The target is SitA, the substrate-binding protein of a manganese ABC transporter from Bacilli: MIAKDPKNKEFYTKNLTSYINKLDKLDQEAKQKFSKIPENKKLIVTSEGCFKYFSKAYGVPSAYIWEINTEEEGTPEQTTSLVRKLKEGPTPSALFVESSVDDRPMKTISKETGISIYSKIFTDSIANKGEEGDSYYSMMKWNLDKIAEGLSQ

The starting design is a 93-residue minibinder: SEFFQARMQLMFVKELLDFAKEDKDDDPEDVRKVIEEALSRLREFAAEMAEEAAEEGGKKKDDDDEEAREEAEFFRELEELEKEAEEFLASIQ

Computed backbone of the complex, before any changes:
Amino acid sequence: MIAKDPKNKEFYTKNLTSYINKLDKLDQEAKQKFSKIPENKKLIVTSEGCFKYFSKAYGVPSAYIWEINTEEEGTPEQTTSLVRKLKEGPTPSALFVESSVDDRPMKTISKETGISIYSKIFTDSIANKGEEGDSYYSMMKWNLDKIAEGLSQ
Amino acid sequence: SEFFQARMQLMFVKELLDFAKEDKDDDPEDVRKVIEEALSRLREFAAEMAEEAAEEGGKKKDDDDEEAREEAEFFRELEELEKEAEEFLASIQ
């Protein structure tokens, strides 16, 4: 059959087509999990303000300590502001820290709010070869799984 | 924000291309369509970034600006990826 029927796409190969099917499945499973998180806990908290597209894609608002590309990262003013915001709500059950940033500012947030840092997440770099997150798929799977797990606690 | 998403898009297309180059089972026409669509979306994203940079032109003249360096690196990597992808697409015609 020369023309392809979209519903039969997943039956052709283990290479490119199966890779795309794995990504689609990951995406749909994540959306399902995020839809079950109560609104008063539905907030992804990270160090940098870089989750705008994630928020749109999955319907999870974001909060952060500092804006991307700022020279001042983790100031007392920034941390105090986020702590206050988390006390007002939404108040998630987990915090996250990007693998590429200093975790000390988020540890301060964790101490001040009592909310645990659940996991690191990957943003703009792949983990070392042989570690989880060493490919686009494994990075996305790690991020989505950890965020869903942490926020569902 | 823009560089996080930009890096994610580059990584995605690079990984698609790596899978496509090793793909022995898929119909070459289906592989071509997937890669062409991915390139098209990446180019649209890059065009949007370029338009936003032009609107902010006054702040982008400082060569020591880390954001300007990251933007230049993104477009260099994009050009290299596009060349690699076009060579691949030509090889499977």
């Amino acid at each position: 059959m020369i023309a392809k029927d979209p519903k039969n796409k997943e039956f052709y190969t283990k290479n490119l087509t199966s890779y795309i099917n794995k990504l689609d499945k990951l995406d749909q499973e994540a959306k399902q999990k995020f839809s079950k998180i109560p609104e008063n806990k539905k907030l992804i908290v990270t160090s940098e303000g870089c989750f705008k597209y994630f928020s749109k894609a999955y319907g999870v608002p974001s909060a952060y300590i500092w804006e991307i590309n700022t020279e001042e990262e983790g100031t007392p003013e920034q941390t105090t502001s986020l702590v206050r915001k988390l006390k007002e709500g939404p108040t998630p059950s987990a915090l996250f820290v990007e693998s590429s940033v200093d975790d000390r500012p988020m540890k301060t947030i964790s101490k001040e709010t009592g909310i645990s840092i659940y996991s690191k997440i990957f943003t703009d770099s792949i983990a070392n070869k042989g570690e989880e997150g060493d490919s686009y798929y494994s990075m996305m799977k790690w991020n989505l799984d950890k965020i869903a797990e942490g926020l569902s606690q | 924000s823009e560089f996080f998403q930009a890096r994610m898009q580059l990584m995605f297309v690079k990984e698609l291309l790596d899978f496509a180059k090793e793909d022995k089972d898929d119909d070459p026409e289906d592989v071509r369509k997937v890669i062409e669509e991915a390139l098209s979306r990446l180019r649209e994203f890059a065009a949007e970034m370029a338009e936003e940079a032009a609107e902010e032109g006054g702040k982008k003249k400082d060569d020591d600006d880390e954001e300007a360096r990251e933007e230049a690196e993104f477009f260099r990597e994009l050009e290299e990826l596009e060349k690699e992808a076009e060579e691949f697409l030509a090889s499977i015609q």

The binder lays its first helix across a largely hydrophobic stretch of the target, from Cys50 and Thr123, past Met139 and Tyr136, to Tyr19 and Leu16. The acidic loop that follows hydrogen-bonds to the backbone of target Leu16 and Thr17. Structures and outcomes alike are computed, so each verdict is a prediction, not a measurement. Every mutant is built on and compared with the reference, the best design so far.

If the binder takes on Q5A/R7K/M11A, its engagement will likely be severely impaired. No reliable pose emerges. Binder Gln5 lay against target Tyr53, and Met11 against target Tyr136 and Met139, while Arg7 had no steady partner. The alanines plausibly remove too much packing surface.

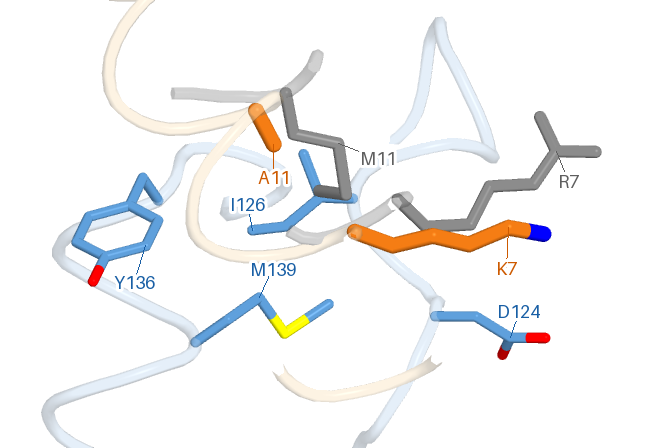
M11A and R7K near target Asp124, Ile126, Tyr136 and Met139, with old side chains gray, new ones orange and target residues blue. Dashes in these pictures mark polar contacts in a single prediction; some don't hold up in repeat predictions, and the text doesn't count them.

S1M/F12I/D30I means a probable large impairment, and the binder cannot be placed with confidence. Of the three original residues, only Phe12 made substantial contact, with target Leu23 and Tyr136. Branched isoleucine may fit there poorly, though its effect is not isolated.

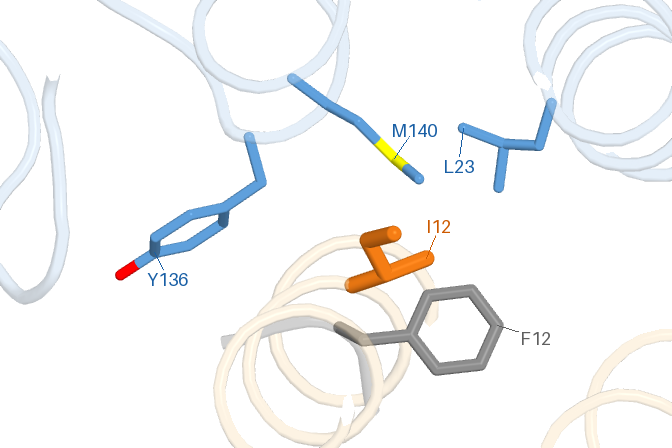
F12I beside target Leu23, Tyr136 and Met140.

Predicted engagement by the F4Y/D25N/D26L/E67L mutant wanes sharply, leaving no dependable pose. Binder Asp26 hydrogen-bonded to target Leu16 and Thr17, which a leucine side chain cannot do. Tyrosine also adds a hydroxyl where binder Phe4 met target Cys50 and Thr123, another possible cost.

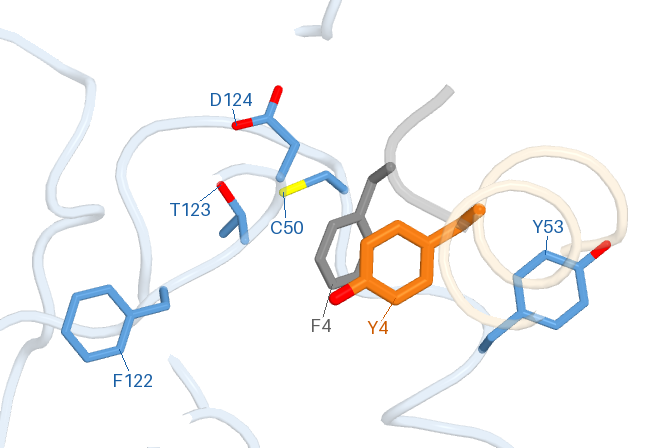
F4Y laid onto the earlier pose, near target Cys50, Tyr53 and Thr123.

Swap in D23T/D26E/D30V and the design ends up a much weaker predicted binder. Its Thr23 still bonds to the backbone of target Leu16, and its Val30 stays off the interface. Binder Glu26 keeps the bonds to target Thr17 but loses the one to Leu16, suggesting that aspartate's shorter reach better suits the start of this target helix.

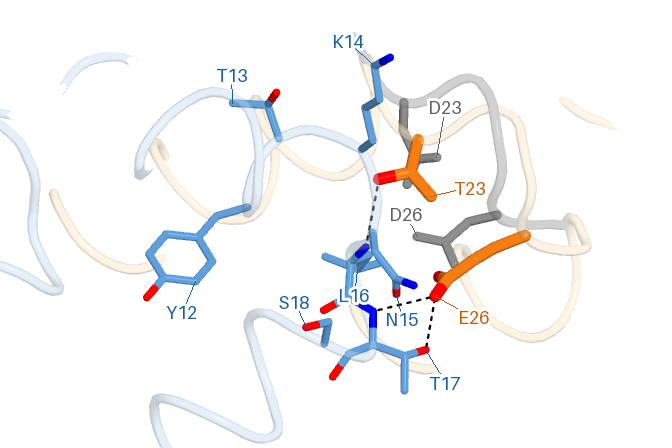
D26E and D23T beside target Asn15, Leu16 and Thr17.

Carrying F12Y/D25M/E67W, the binder forms a modelled interaction weaker than the reference's. Its Tyr12 retains target Leu23 and Tyr136 and adds Tyr19. However, binder position 25 lets go of target Thr13, and binder Val34 of target Leu16, losses that may outweigh the extra aromatic contact.

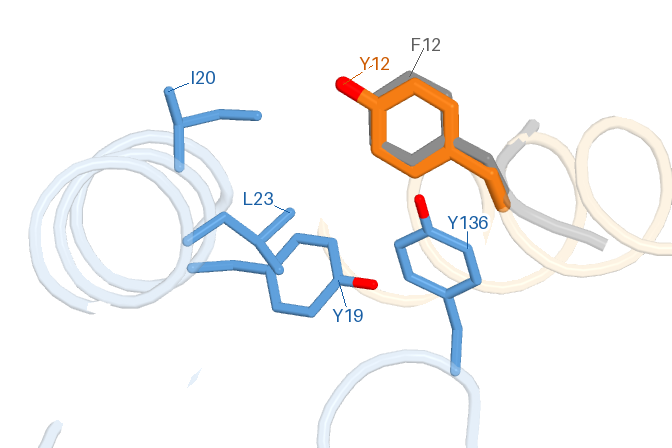
F12Y among target Tyr19, Ile20, Leu23 and Tyr136.

The E15R/E22L/V34Q change is predicted to hurt binding badly, and the pose becomes uncertain. Binder Glu15 hydrogen-bonded to target Tyr19 and the Tyr136 backbone, and arginine replaces that acceptor with a donor of opposite charge. Glutamine also brings a polar group where binder Val34 met target Leu16 and Ile20.

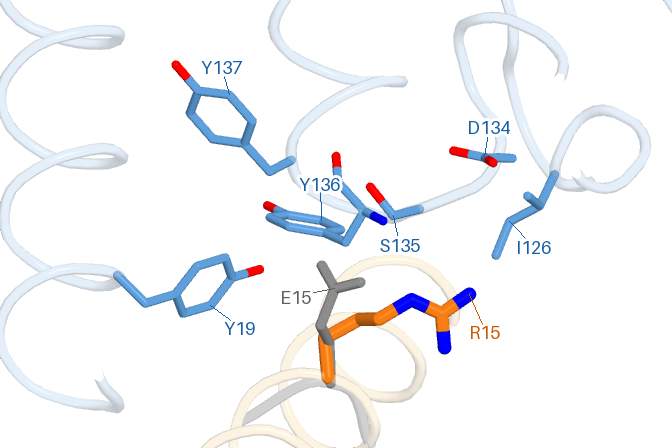
E15R laid onto the earlier pose, near target Tyr19, Ser135 and Tyr136.

If the binder takes on F4P/M11L/F12L/E70R, its engagement will likely be enhanced, and this mutant becomes the reference. Binder Pro4 keeps target Cys50 and Thr123 and adds Ile68; proline is often comfortable in a helix's first turn. Both leucines touch target Tyr136, with Leu11 trading target Met139 for Ile126 and Leu12 giving up target Leu23. Binder Met8 gains target Thr123, and binder Arg70 grazes target Asp124. Smaller side chains may let the helix seat better, but the swaps share the credit.

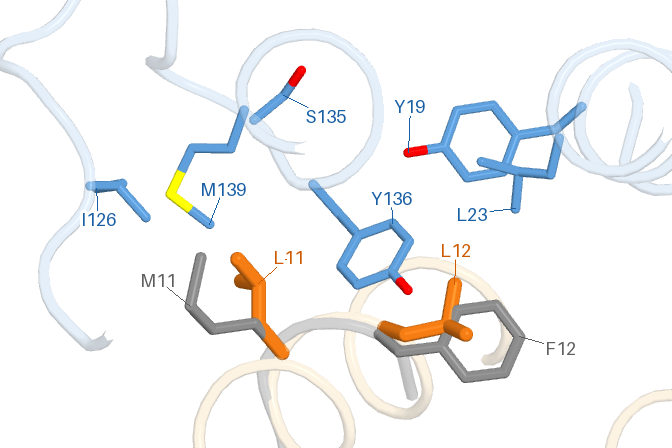
M11L and F12L near target Leu23, Ile126, Tyr136 and Met139.

E15R/E22L/D62R/R70K brings a probable steep loss, with no trustworthy pose. Binder Glu22 and Asp62 had no steady partners and Arg70 only a marginal one. Suspicion therefore falls again on losing the hydrogen bonds from binder Glu15 to target Tyr19 and Tyr136.

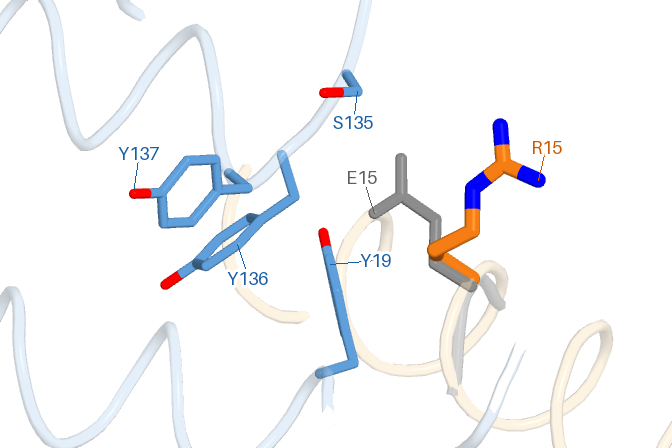
E15R laid onto the earlier pose, beside target Tyr19, Tyr136 and Tyr137.

Predicted engagement by the F3W/L12R/F19Y mutant intensifies, making it the reference. Binder Arg12 still rests on target Tyr136, as arginine readily does on aromatic rings. Binder Tyr19 keeps target Leu16 and Tyr19 but drops Lys14, while binder Trp3 has no lasting contact. Binder Glu2 gains target Cys50, but the contacts do not clearly explain the improvement.

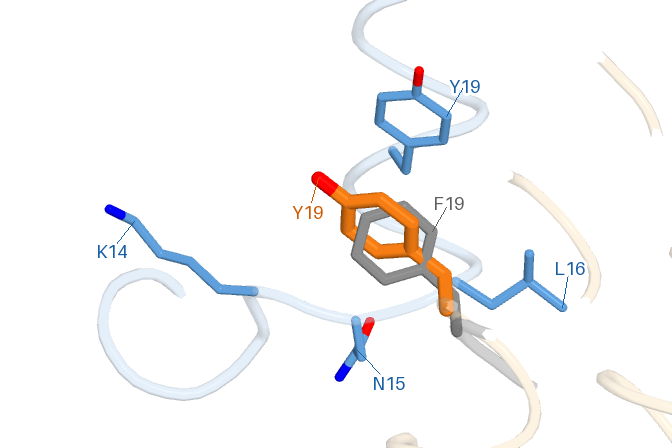
F19Y beside target Lys14, Asn15, Leu16 and Tyr19.

Swap in R12I/E15Y/D26W and the expected binding ends up far weaker. No convincing pose remains. Bulky aromatics replace the carboxylates that bonded to target Tyr19, Tyr136 and Thr17, probably removing two polar anchors at once.

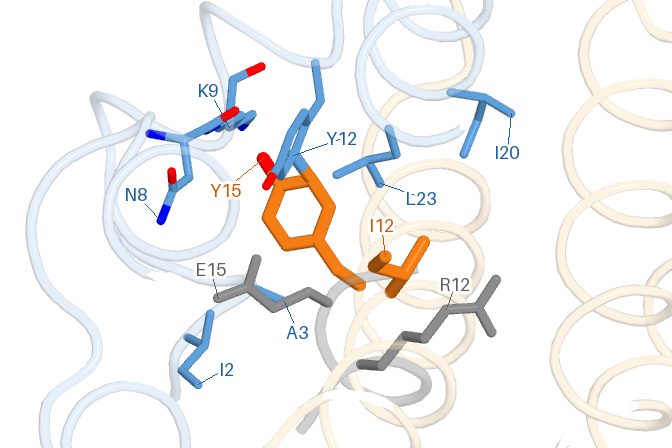
E15Y and R12I, drawn with target residues including Tyr12, Ile20 and Leu23.

Carrying P4W/R12Y/E52L/E66Y, the binder forms a much weaker computed interaction than the reference. Its Trp4 reaches target Cys50, Phe51 and Thr123 but gives up Ile68 and Asp124, and the pose shifts, perhaps to accommodate the ring. Binder Tyr12 picks up target Leu23, while E52L removes a salt bridge to target Lys52.

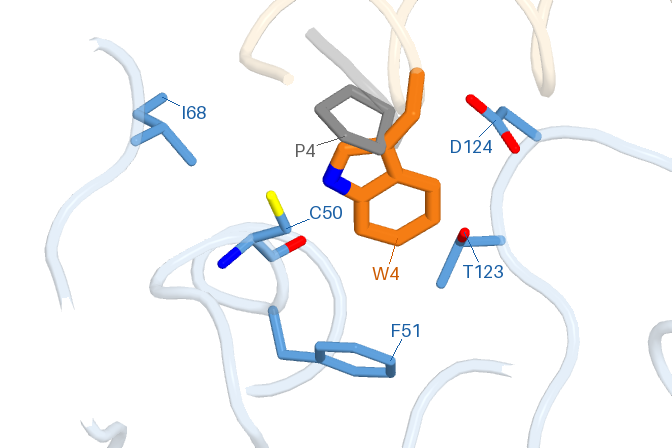
P4W among target Cys50, Phe51, Ile68, Thr123 and Asp124.

The R7L/E52Q/E66V change hurts predicted binding. Binder Leu7 only brushes target Asp124, against which arginine packed, and neutral Gln52 loses the salt bridge to target Lys52. Both observations suggest that complementary charges help here.

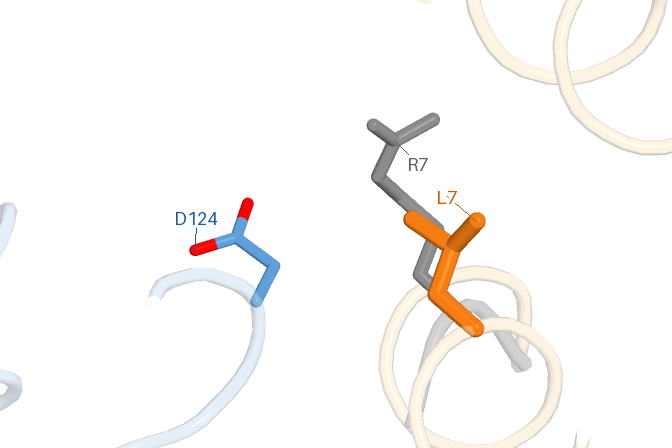
R7L beside target Asp124.

If the binder takes on E2M/P4L/D23L, its engagement will likely be greatly impaired. Its Glu2 bonded to the backbone of target Phe51 and Lys52, whereas methionine finds no steady partner. Binder Leu4 gains target Phe51 and Thr123 but loses Ile68, and binder Leu23 forfeits the bond to target Leu16. New contacts elsewhere apparently do not compensate.

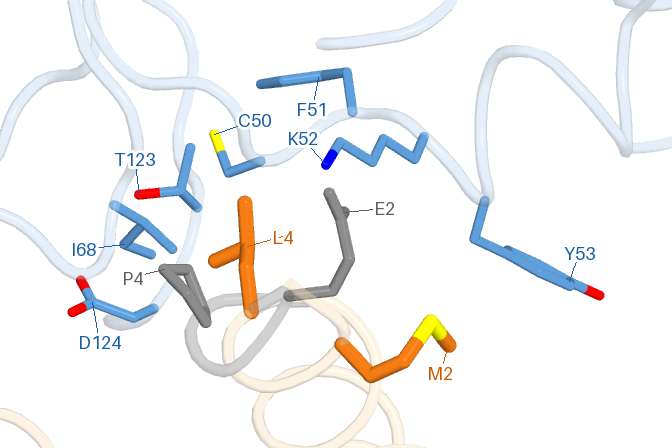
P4L and E2M near target Cys50, Phe51, Lys52, Tyr53 and Ile68.

V34I/E67F/L81A is a probable improvement and becomes the reference. On the binder's second helix, Ile34 keeps target Leu16 and Ile20 and adds Thr17, so its extra carbon may fill the patch better. On the third, Phe67 stays against target Asn69 without glutamate's hydrogen bond, and Ala81 is off the interface. No single swap can be credited.

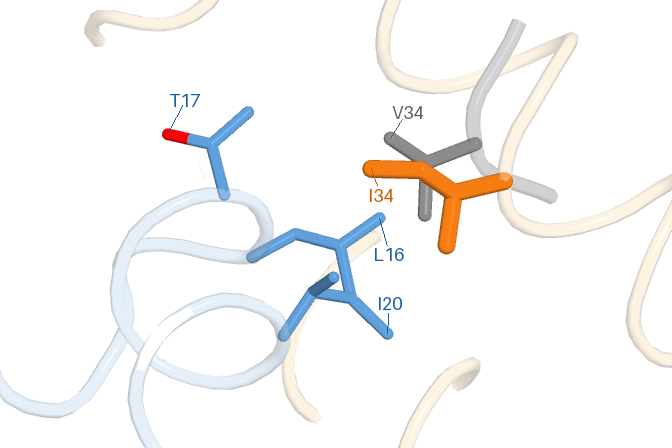
V34I against target Leu16, Thr17 and Ile20.

Predicted engagement by the Q5K/R12L/D23S mutant falls steeply, and no pose is secure. Binder Gln5 and Asp23 bonded to the target backbone at Cys50 and Leu16, respectively. Since an earlier reference tolerated Leu12, disturbing those bonds seems the likelier cause.

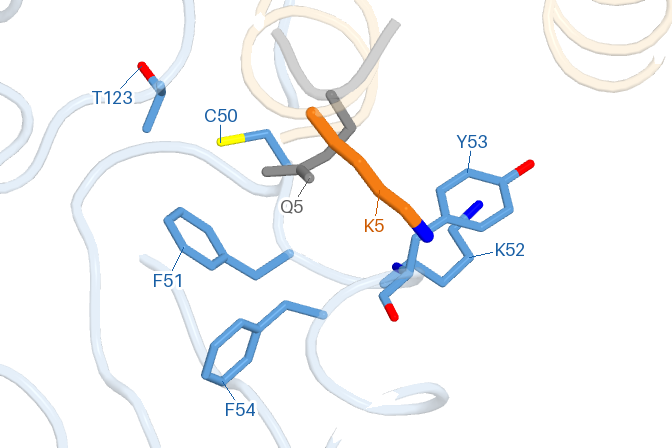
Q5K laid onto the earlier pose, near target Cys50, Phe51, Lys52 and Tyr53.

The best design overall carries F3W/F4P/M11L/F12R/F19Y/V34I/E67F/E70R/L81A, has a confidently modelled interface and is predicted to bind far better than the start: SEWPQARMQLLRVKELLDYAKEDKDDDPEDVRKIIEEALSRLREFAAEMAEEAAEEGGKKKDDDDEFARREAEFFRELEEAEKEAEEFLASIQ

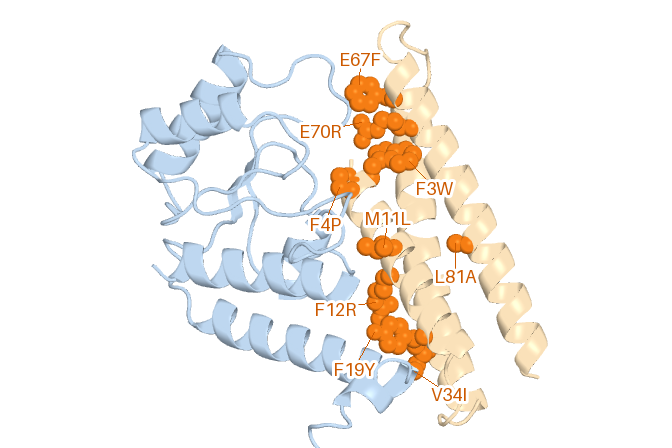
The whole final complex, with the target pale blue, the binder pale orange and side chains that differ from the start as orange spheres.

The predictions favor a compact hydrophobic face held in register by polar anchors. Binder Pro4 sits against target Cys50 and Ile68, binder Met8 against target Thr123 and Met139, and binder Leu11 and Arg12 against target Tyr136. The binder's Leu16, Tyr19 and Ile34 surround target Leu16.

The favored anchors are binder Glu15, bonding to target Tyr19 and Tyr136; binder Asp23 and Asp26, at target Leu16 and Thr17; and binder Glu2 and Gln5, along the target backbone at Lys52 and Cys50. Binder Glu52 and Arg70 add salt bridges to target Lys52 and Asp124.

Because the swaps come in groups, each preference is an inference. With that caveat, the predictions argue against replacing the binder's anchoring carboxylates, trimming its positions 5 and 11 to alanine, enlarging its Pro4, or giving it isoleucine or tyrosine at 12.